The site on this target, an Arm DNA-binding domain-containing protein from Pseudomonas, poses a mixed chemical problem. Acidic and hydrophobic side chains lie close together along a helix and the loop that follows it, so a binder has to cover nonpolar surface without stranding charged groups away from water.

Target sequence: MPKLTAKLIENLKDYGKYDDGDGLRLVIRKSGKAWVLRYQLAGKRKEIGLGPYPHYGLKEARSRADTHRALIREGIDPLTESPLVF

Starting design, a 94-residue minibinder: ESIVDALLRGDLRRLARAARRNARVAVLRRADGRPVAVIFLPGRLSRSEIRRIERARGRRLRVIPVNDEFVLLRVTREEDTAAFLAELEREEHQ

This is the structural model for those sequences.
């Protein structure tokens, strides 16, 4: 299954969901383009937004997905992040 | 002062100061609802740095390499999470 490339994404115009692998998707809607990570924790399927494209490019989206996957492997749900910001 | 030096000392005040300069801190929850503080560090730690940290702090702090851009540090005990967050809030308010 081919992964996305920066060139492919620049040329995508149709609404839809475009998989990059391991749960990462670019979702294109009328409102815009956004990165989403689908995952499973404790037997439940979940989904978390990783931010808009092109603010976050393909490389940044993959890195954010990797970070979330590391949390999920530790049994930690990224959806539960409190708003403690520095 | 580097965050590695602060980690090796085990000094929450030094760690909080280093984290504010170079890191993001979040409190998340495990599937069972228990809170966990996680520090998101940009960059990599060498294998020797990881071993030194784990030798010094391995039961209280877990190092989780993610990729070339990030390392996660998981605080393993709830009271350490609370104490660390209190230090970060104190540093913010002087």
């Amino acid at each position: 299954m081919p992964k996305l490339t920066a060139k492919l994404i620049e040329n995508l115009k149709d609404y839809g969901k475009y998989d990059d692998g391991d749960g990462l998707r670019l979702v294109i809607r009328k409102s815009g383009k956004a990165w989403v990570l689908r995952y499973q924790l404790a037997g439940k399927r979940k989904e978390i937004g990783l931010g808009p494209y092109p603010h976050y490019g393909l490389k940044e989206a993959r890195s954010r997905a990797d970070t979330h996957r590391a949390l999920i492997r530790e049994g930690i749900d990224p959806l539960t992040e409190s708003p403690l910001v520095f | 002062e580097s965050i590695v030096d602060a980690l090796l000392r085990g000094d929450l005040r030094r760690l909080a100061r280093a984290a504010r300069r170079n890191a993001r801190v979040a409190v998340l929850r495990r599937a069972d609802g228990r809170p966990v503080a996680v520090i998101f560090l940009p960059g990599r730690l060498s294998r020797s740095e990881i071993r030194r940290i784990e030798r010094a702090r391995g039961r209280r702090l877990r190092v989780i390499p993610v990729n070339d851009e990030f390392v996660l540090l998981r605080v393993t005990r709830e009271e350490d999470t609370a104490a660390f967050l209190a230090e970060l809030e104190r540093e913010e308010h002087q």

All structures and outcomes here are computed, with a structure prediction model scoring each interface in place of a laboratory test. Each variant is compared with the parent, the best design up to that point. Swaps always refer to the binder, and target residues are marked as such.

## Variant 1

What happens when R29F and R74H replace two strand arginines?

Prediction: The pair is expected to destabilize the complex severely. In the parent, R29 lies against target T80 and hydrogen-bonds through its backbone, while R74 forms a salt bridge with target E74. The variant has no reliable pose, so the damage cannot be traced to either swap.

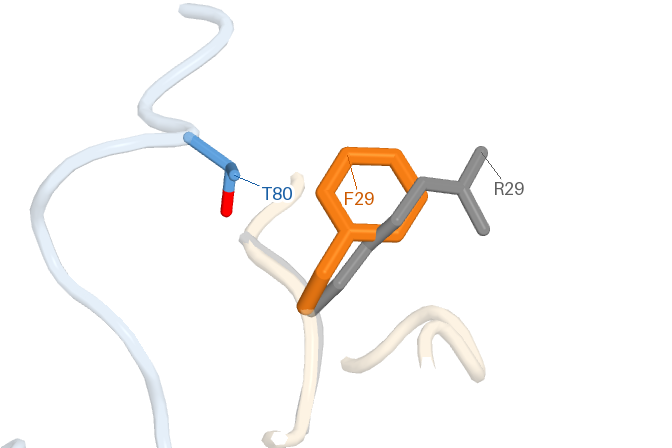
R29F beside target T80, with the old side chain in gray, the new one in orange and the target in blue. Each close-up shows one of several predicted models, with close polar atoms joined by dashes; the discussion ignores those that don't recur across predictions.

## Variant 2

How do R30T and N67L compare with the parent?

Prediction: The variant is inferior by the score. R30 and N67 only graze the target; T30 still does, and L67 makes no lasting contact. Binder V36 also leaves target I76, but these small changes do not clearly explain the result.

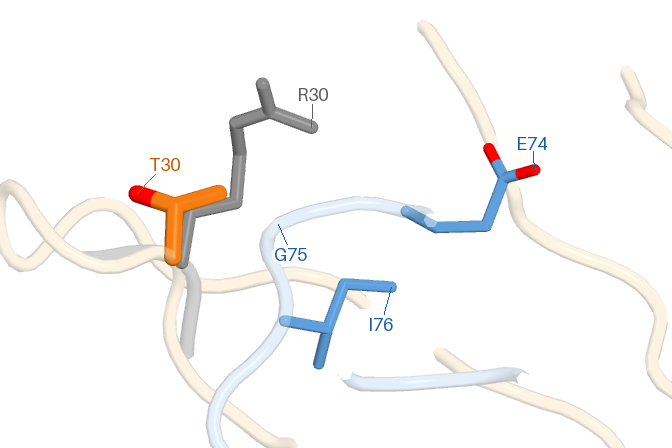
R30T with target E74, G75 and I76.

## Variant 3

What do R24K and R29S do on the first strand?

Prediction: This is expected to be a much weaker binder. Although still positive, K24 does not keep the salt bridge to target E81. S29 retains the backbone hydrogen bonds but no longer rests on target T80. Either loss could contribute.

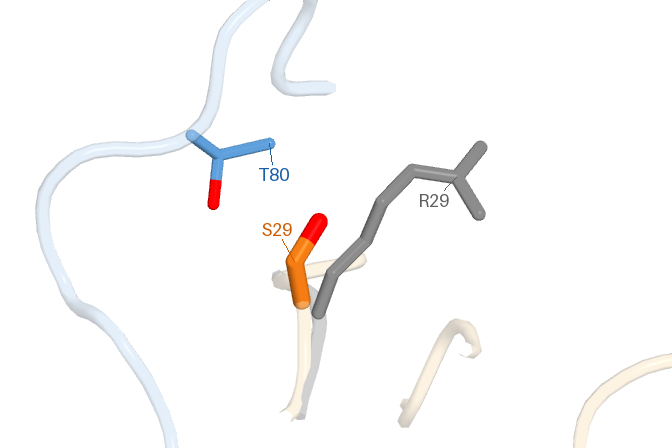
R29S with target T80.

## Variant 4

How does the interface respond to the polar swaps V27S and F40Q?

Prediction: The score is essentially unchanged. The backbone hydrogen bond at position 27 moves from target S82 to target T80. F40 covered target T67 and L71, whereas Q40 hydrogen-bonds to that threonine and meets target F86. The new contacts may offset the old.

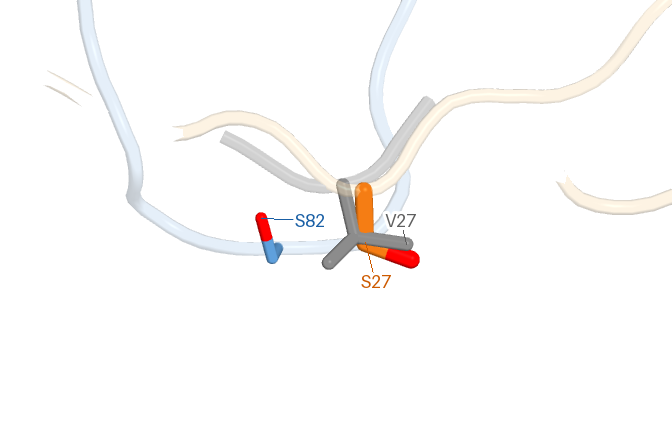
V27S with target S82.

## Variant 5

What comes of enlarging two hydrophobic residues with V25L and L72F?

Prediction: The swaps are predicted to destabilize the complex. F72 adds target T67 to the existing contact with target L71, but binder F40 loses that threonine, perhaps crowded out. L25 gives up valine's faint contact with the target's tail, and binder R29 stops resting on target T80.

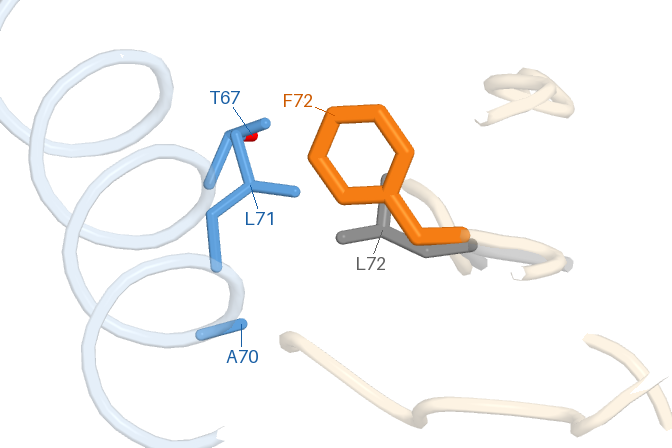
L72F with target T67, A70 and L71.

## Variant 6

What follows from V25F, R30E, V38P and N67K together?

Prediction: The variant is far inferior by the score. No dependable pose emerges. V38 sat against target L71, while the other positions only brushed the target. Proline lacks the backbone NH used in strand pairing, making V38P a plausible but unproven cause.

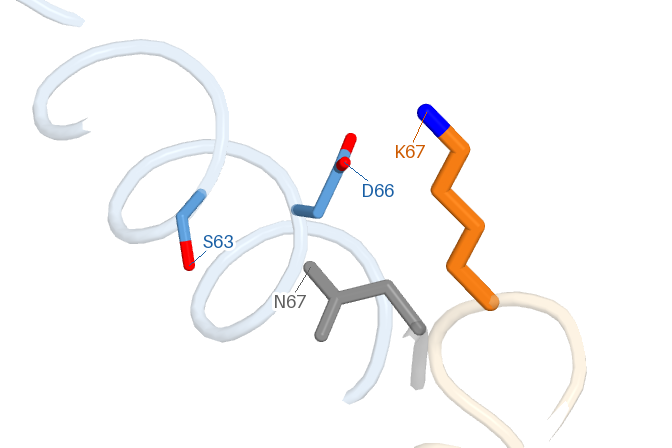
N67K with target S63 and D66.

## Variant 7

What is the effect of the conservative swaps L28M and E69D?

Prediction: They are predicted to stabilize the complex. L28 lay against target I76, P78 and E81; the longer, flexible M28 also reaches target L71. D69 keeps the hydrogen bond to target S63. Fuller coverage of the hydrophobic patch is the likelier explanation, though neither swap is tested alone. This variant becomes the parent.

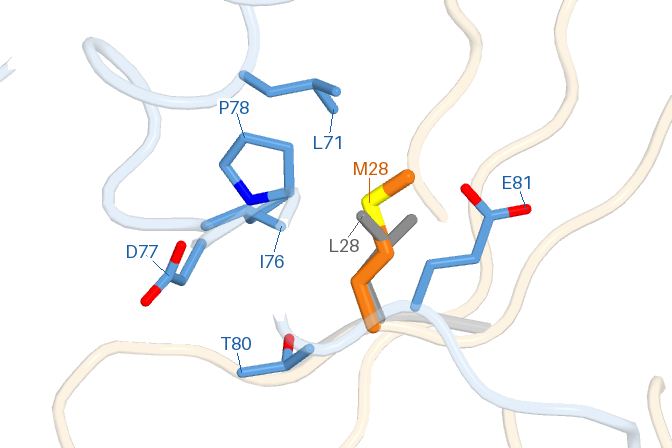
L28M with target L71, I76, P78 and E81.

## Variant 8

How does V27S fare alongside R29V?

Prediction: A much weaker binder is expected. S27 keeps its backbone pairing with target S82. V29 stays on target T80 but loses the backbone hydrogen bond to target D77. Since V27S was tolerated in variant 4, suspicion falls mainly on R29V.

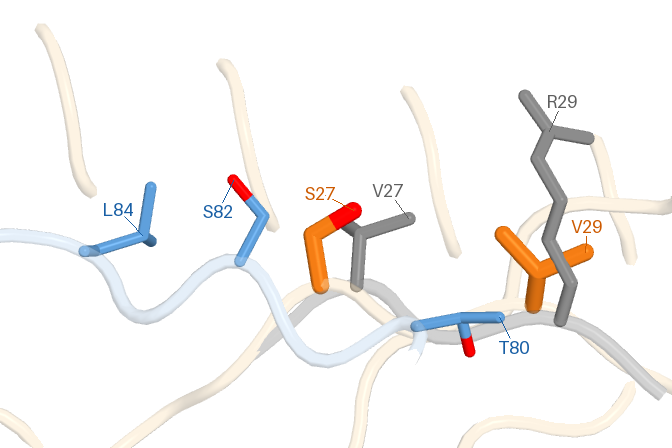
R29V and V27S with target T80, S82 and L84.

## Variant 9

What results from R24E and M28N, plus L85I and A86I in the last helix?

Prediction: The complex is predicted to be strongly destabilized. E24 loses the salt bridge to target E81, whose charge it now shares. Small, polar N28 holds on to target I76 alone, leaving much of the patch that methionine covered. The helix swaps change little at the interface, so the strand swaps probably matter more.

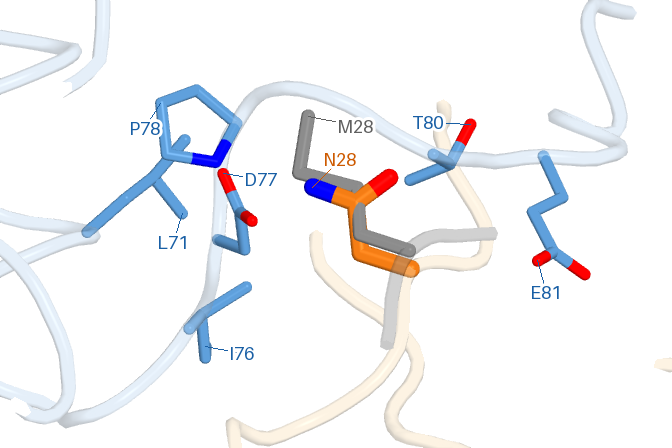
M28N with target L71, I76, P78 and E81.

## Variant 10

Where do R20W, R24A, R29K and F70Y leave the design?

Prediction: It is inferior to the parent by the score. A24 cannot form a salt bridge with target E81, and K29 keeps its backbone bond to target D77 but leaves target T80. W20 and Y70 make only glancing contacts. Binder A26 and M28 also lose target E81, and binder V27 unpairs from target S82, suggesting a loosened strand.

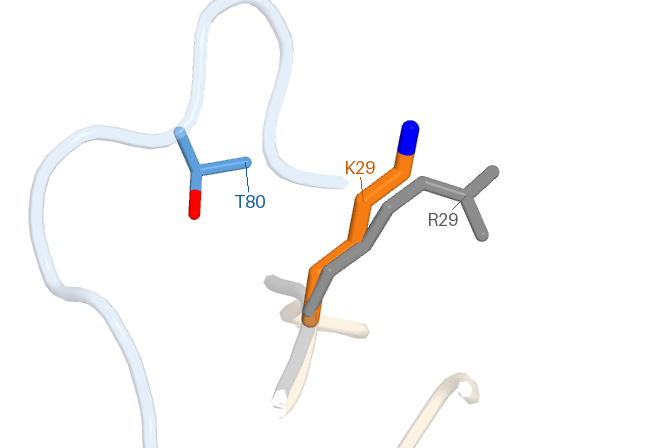
R29K with target T80.

## Variant 11

What if R24M is combined with R74K?

Prediction: The result is expected to be a weaker binder. K74 preserves the salt bridge to target E74 and the contact with target I76. M24 trades the salt bridge with target E81 for contact with target V85, and the neighboring strand contacts lapse as in variant 10. This suggests that R24 anchors that end of the strand.

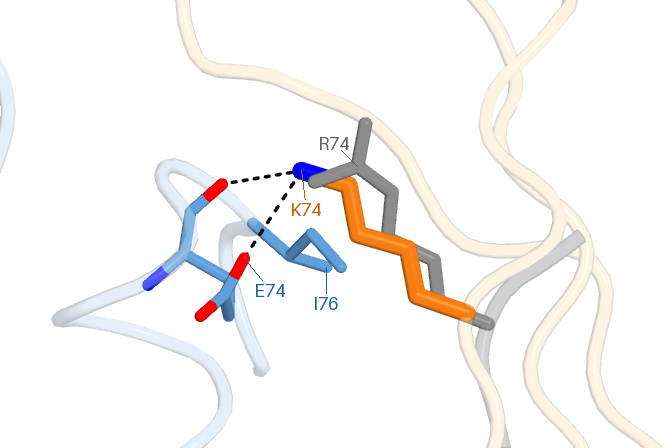
R74K with target E74 and I76.

## Variant 12

How does the design respond to M28Q, R29M, R62E and V66D?

Prediction: By the score, it is greatly inferior. Without a trustworthy pose, only the parent offers clues. R62 paired with target E74 and V66 lay against target D66, so both new acids could face like charges. Position 28 also turns polar over a hydrophobic patch.

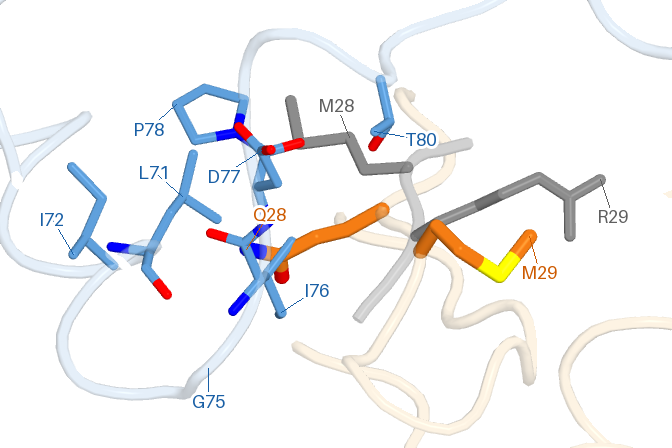
M28Q and R29M, overlaid on the parent's pose, with target L71, I76, P78 and T80.

## Variant 13

What do M28N and the loop swap A31F do together?

Prediction: They are predicted to destabilize the complex substantially. F31 keeps alanine's contacts and adds packing on target A42 and G75. N28, however, leaves the hydrophobic patch and merely skims target S82, while binder R24 and V27 lose their bonds to the target. As in variant 9, asparagine seems a poor fit here.

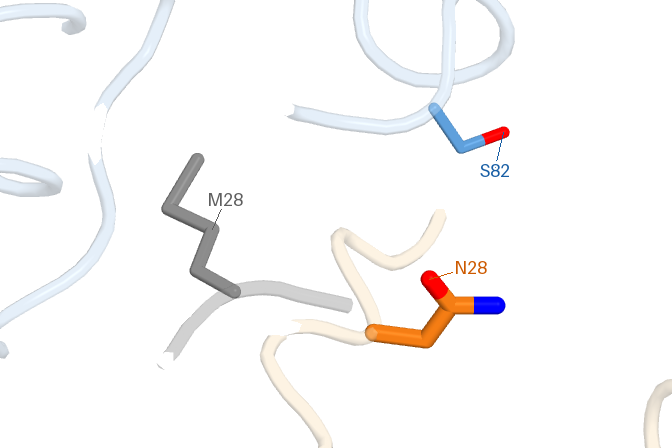
M28N with target S82, the parent binder overlaid on the new pose.

## Variant 14

What is the net effect of R30W, D69W, L72S and L88M?

Prediction: Binding is expected to stay about the same. W30 settles on target G75 and I76, and M88 on target F86, where their predecessors had only faint contacts. Meanwhile W69 loses the hydrogen bond to target S63, and S72 leaves target T67 and L71. Gains and losses may cancel.

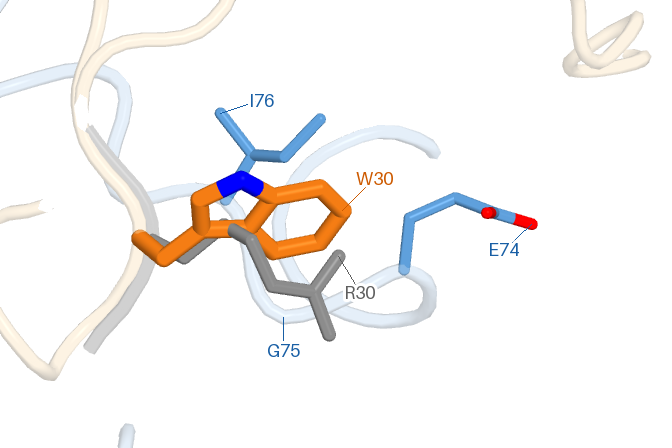
R30W with target E74, G75 and I76.

## Variant 15

How do M28Y and R30N change matters?

Prediction: This is expected to be a stronger binder. Y28 covers target L71, I76, P78 and E81 as methionine did, and its broad ring may suit a hydrophobic patch with a polar rim. N30 makes no lasting contact. Binder R74 gains a hydrogen bond to the backbone of target E74, while binder R29 loses its bond to target D77, so the contacts only partly explain the gain. Both swaps pass into the new parent.

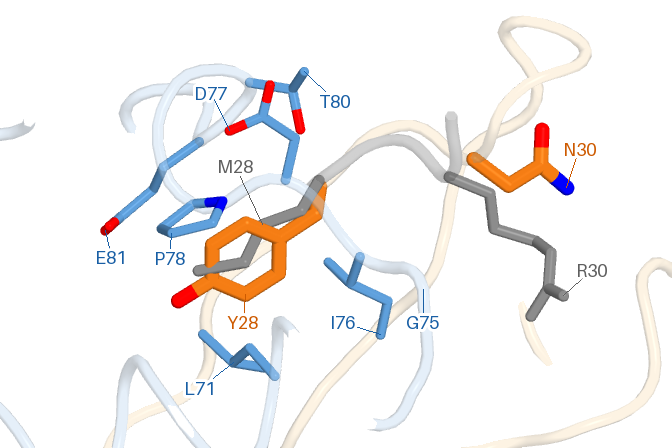
M28Y and R30N with target L71, I76, P78 and E81.

## Variant 16

What happens with V25D and Y28F?

Prediction: A large destabilization of the complex is predicted. D25 loses valine's contact with target L84, and F28 no longer holds the patch that tyrosine covered. The missing hydroxyl may matter, but leucine and methionine occupied this patch without one. The new negative charge near an acidic loop could equally be responsible.

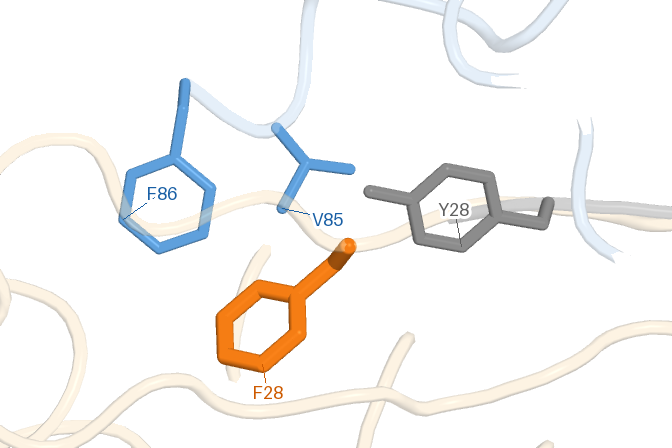
Y28F with target V85 and F86, the parent binder overlaid on the new pose.

## Variant 17

How does the combination N22H, R57M, R62K and F70T perform?

Prediction: It is superior by the score. K62 maintains arginine's salt bridge and packing with target E74. The smaller T70 nearly lets go of target T67, which binder L72 now contacts. Positions 22 and 57 have no stable target contact before or after, and the contacts offer no clear reason for the gain. All four swaps are carried into the parent.

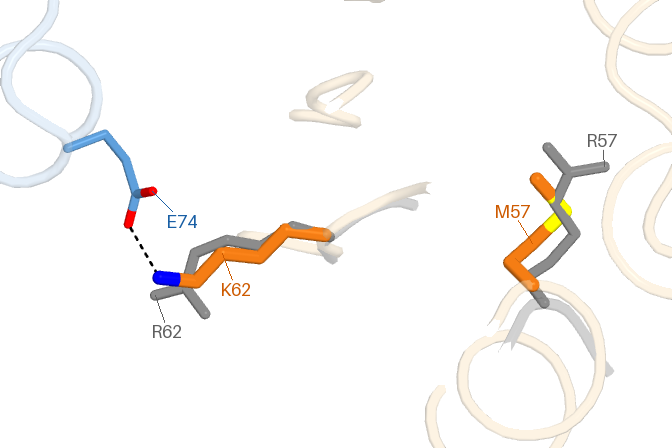
R62K and R57M with target E74.

## Variant 18

What is the consequence of K62Y and R74E?

Prediction: The variant is expected to be a far weaker binder. Both salt bridges to target E74 disappear: Y62 only brushes it, and the binder's new glutamate puts a like charge beside it. The pose shifts, and hydrogen bonds to target S63 and D66 are lost. Repulsion replacing attraction is the likely cause.

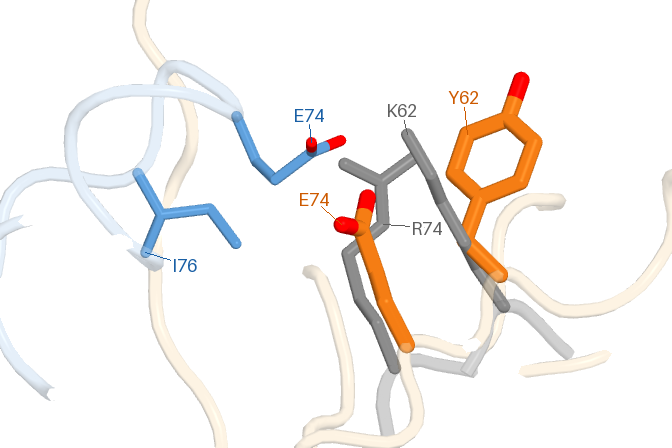
R74E and K62Y with target E74 and I76.

## What the target wants

The best design overall is variant 17, far superior to the start by the score and with a confidently modelled interface. It carries N22H, L28Y, R30N, R57M, R62K, E69D and F70T.

Final design: ESIVDALLRGDLRRLARAARRHARVAVYRNADGRPVAVIFLPGRLSRSEIRRIERAMGRRLKVIPVNDDTVLLRVTREEDTAAFLAELEREEHQ

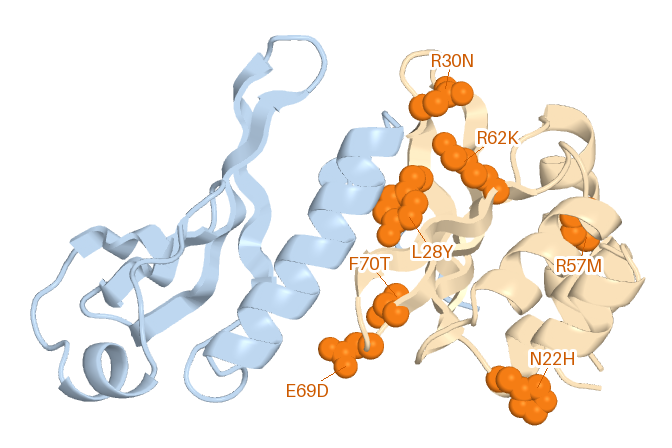
The final complex, with the target in pale blue, the binder in pale orange and the side chains that differ from the start as orange spheres.

The predictions favor a first strand that lies along the target's loop, hydrogen-bonded through its backbone to target T80 and S82. At position 28 they favor tyrosine or methionine, covering target L71, I76 and P78. Binder V36, V38 and L72 extend this hydrophobic face, while N67 and D69 hydrogen-bond to target S63 at its edge.

They also favor positive side chains facing the acids: R24 for target E81, and lysine or arginine at 62 with R74 for target E74. R29, on target T80, is best kept too. Every variant that changed position 24, 25, 29 or 74 scored lower, although always with other swaps present. The things to avoid, by these predictions, are asparagine or glutamine at 28, proline within a strand, and acidic side chains facing the target's own acids.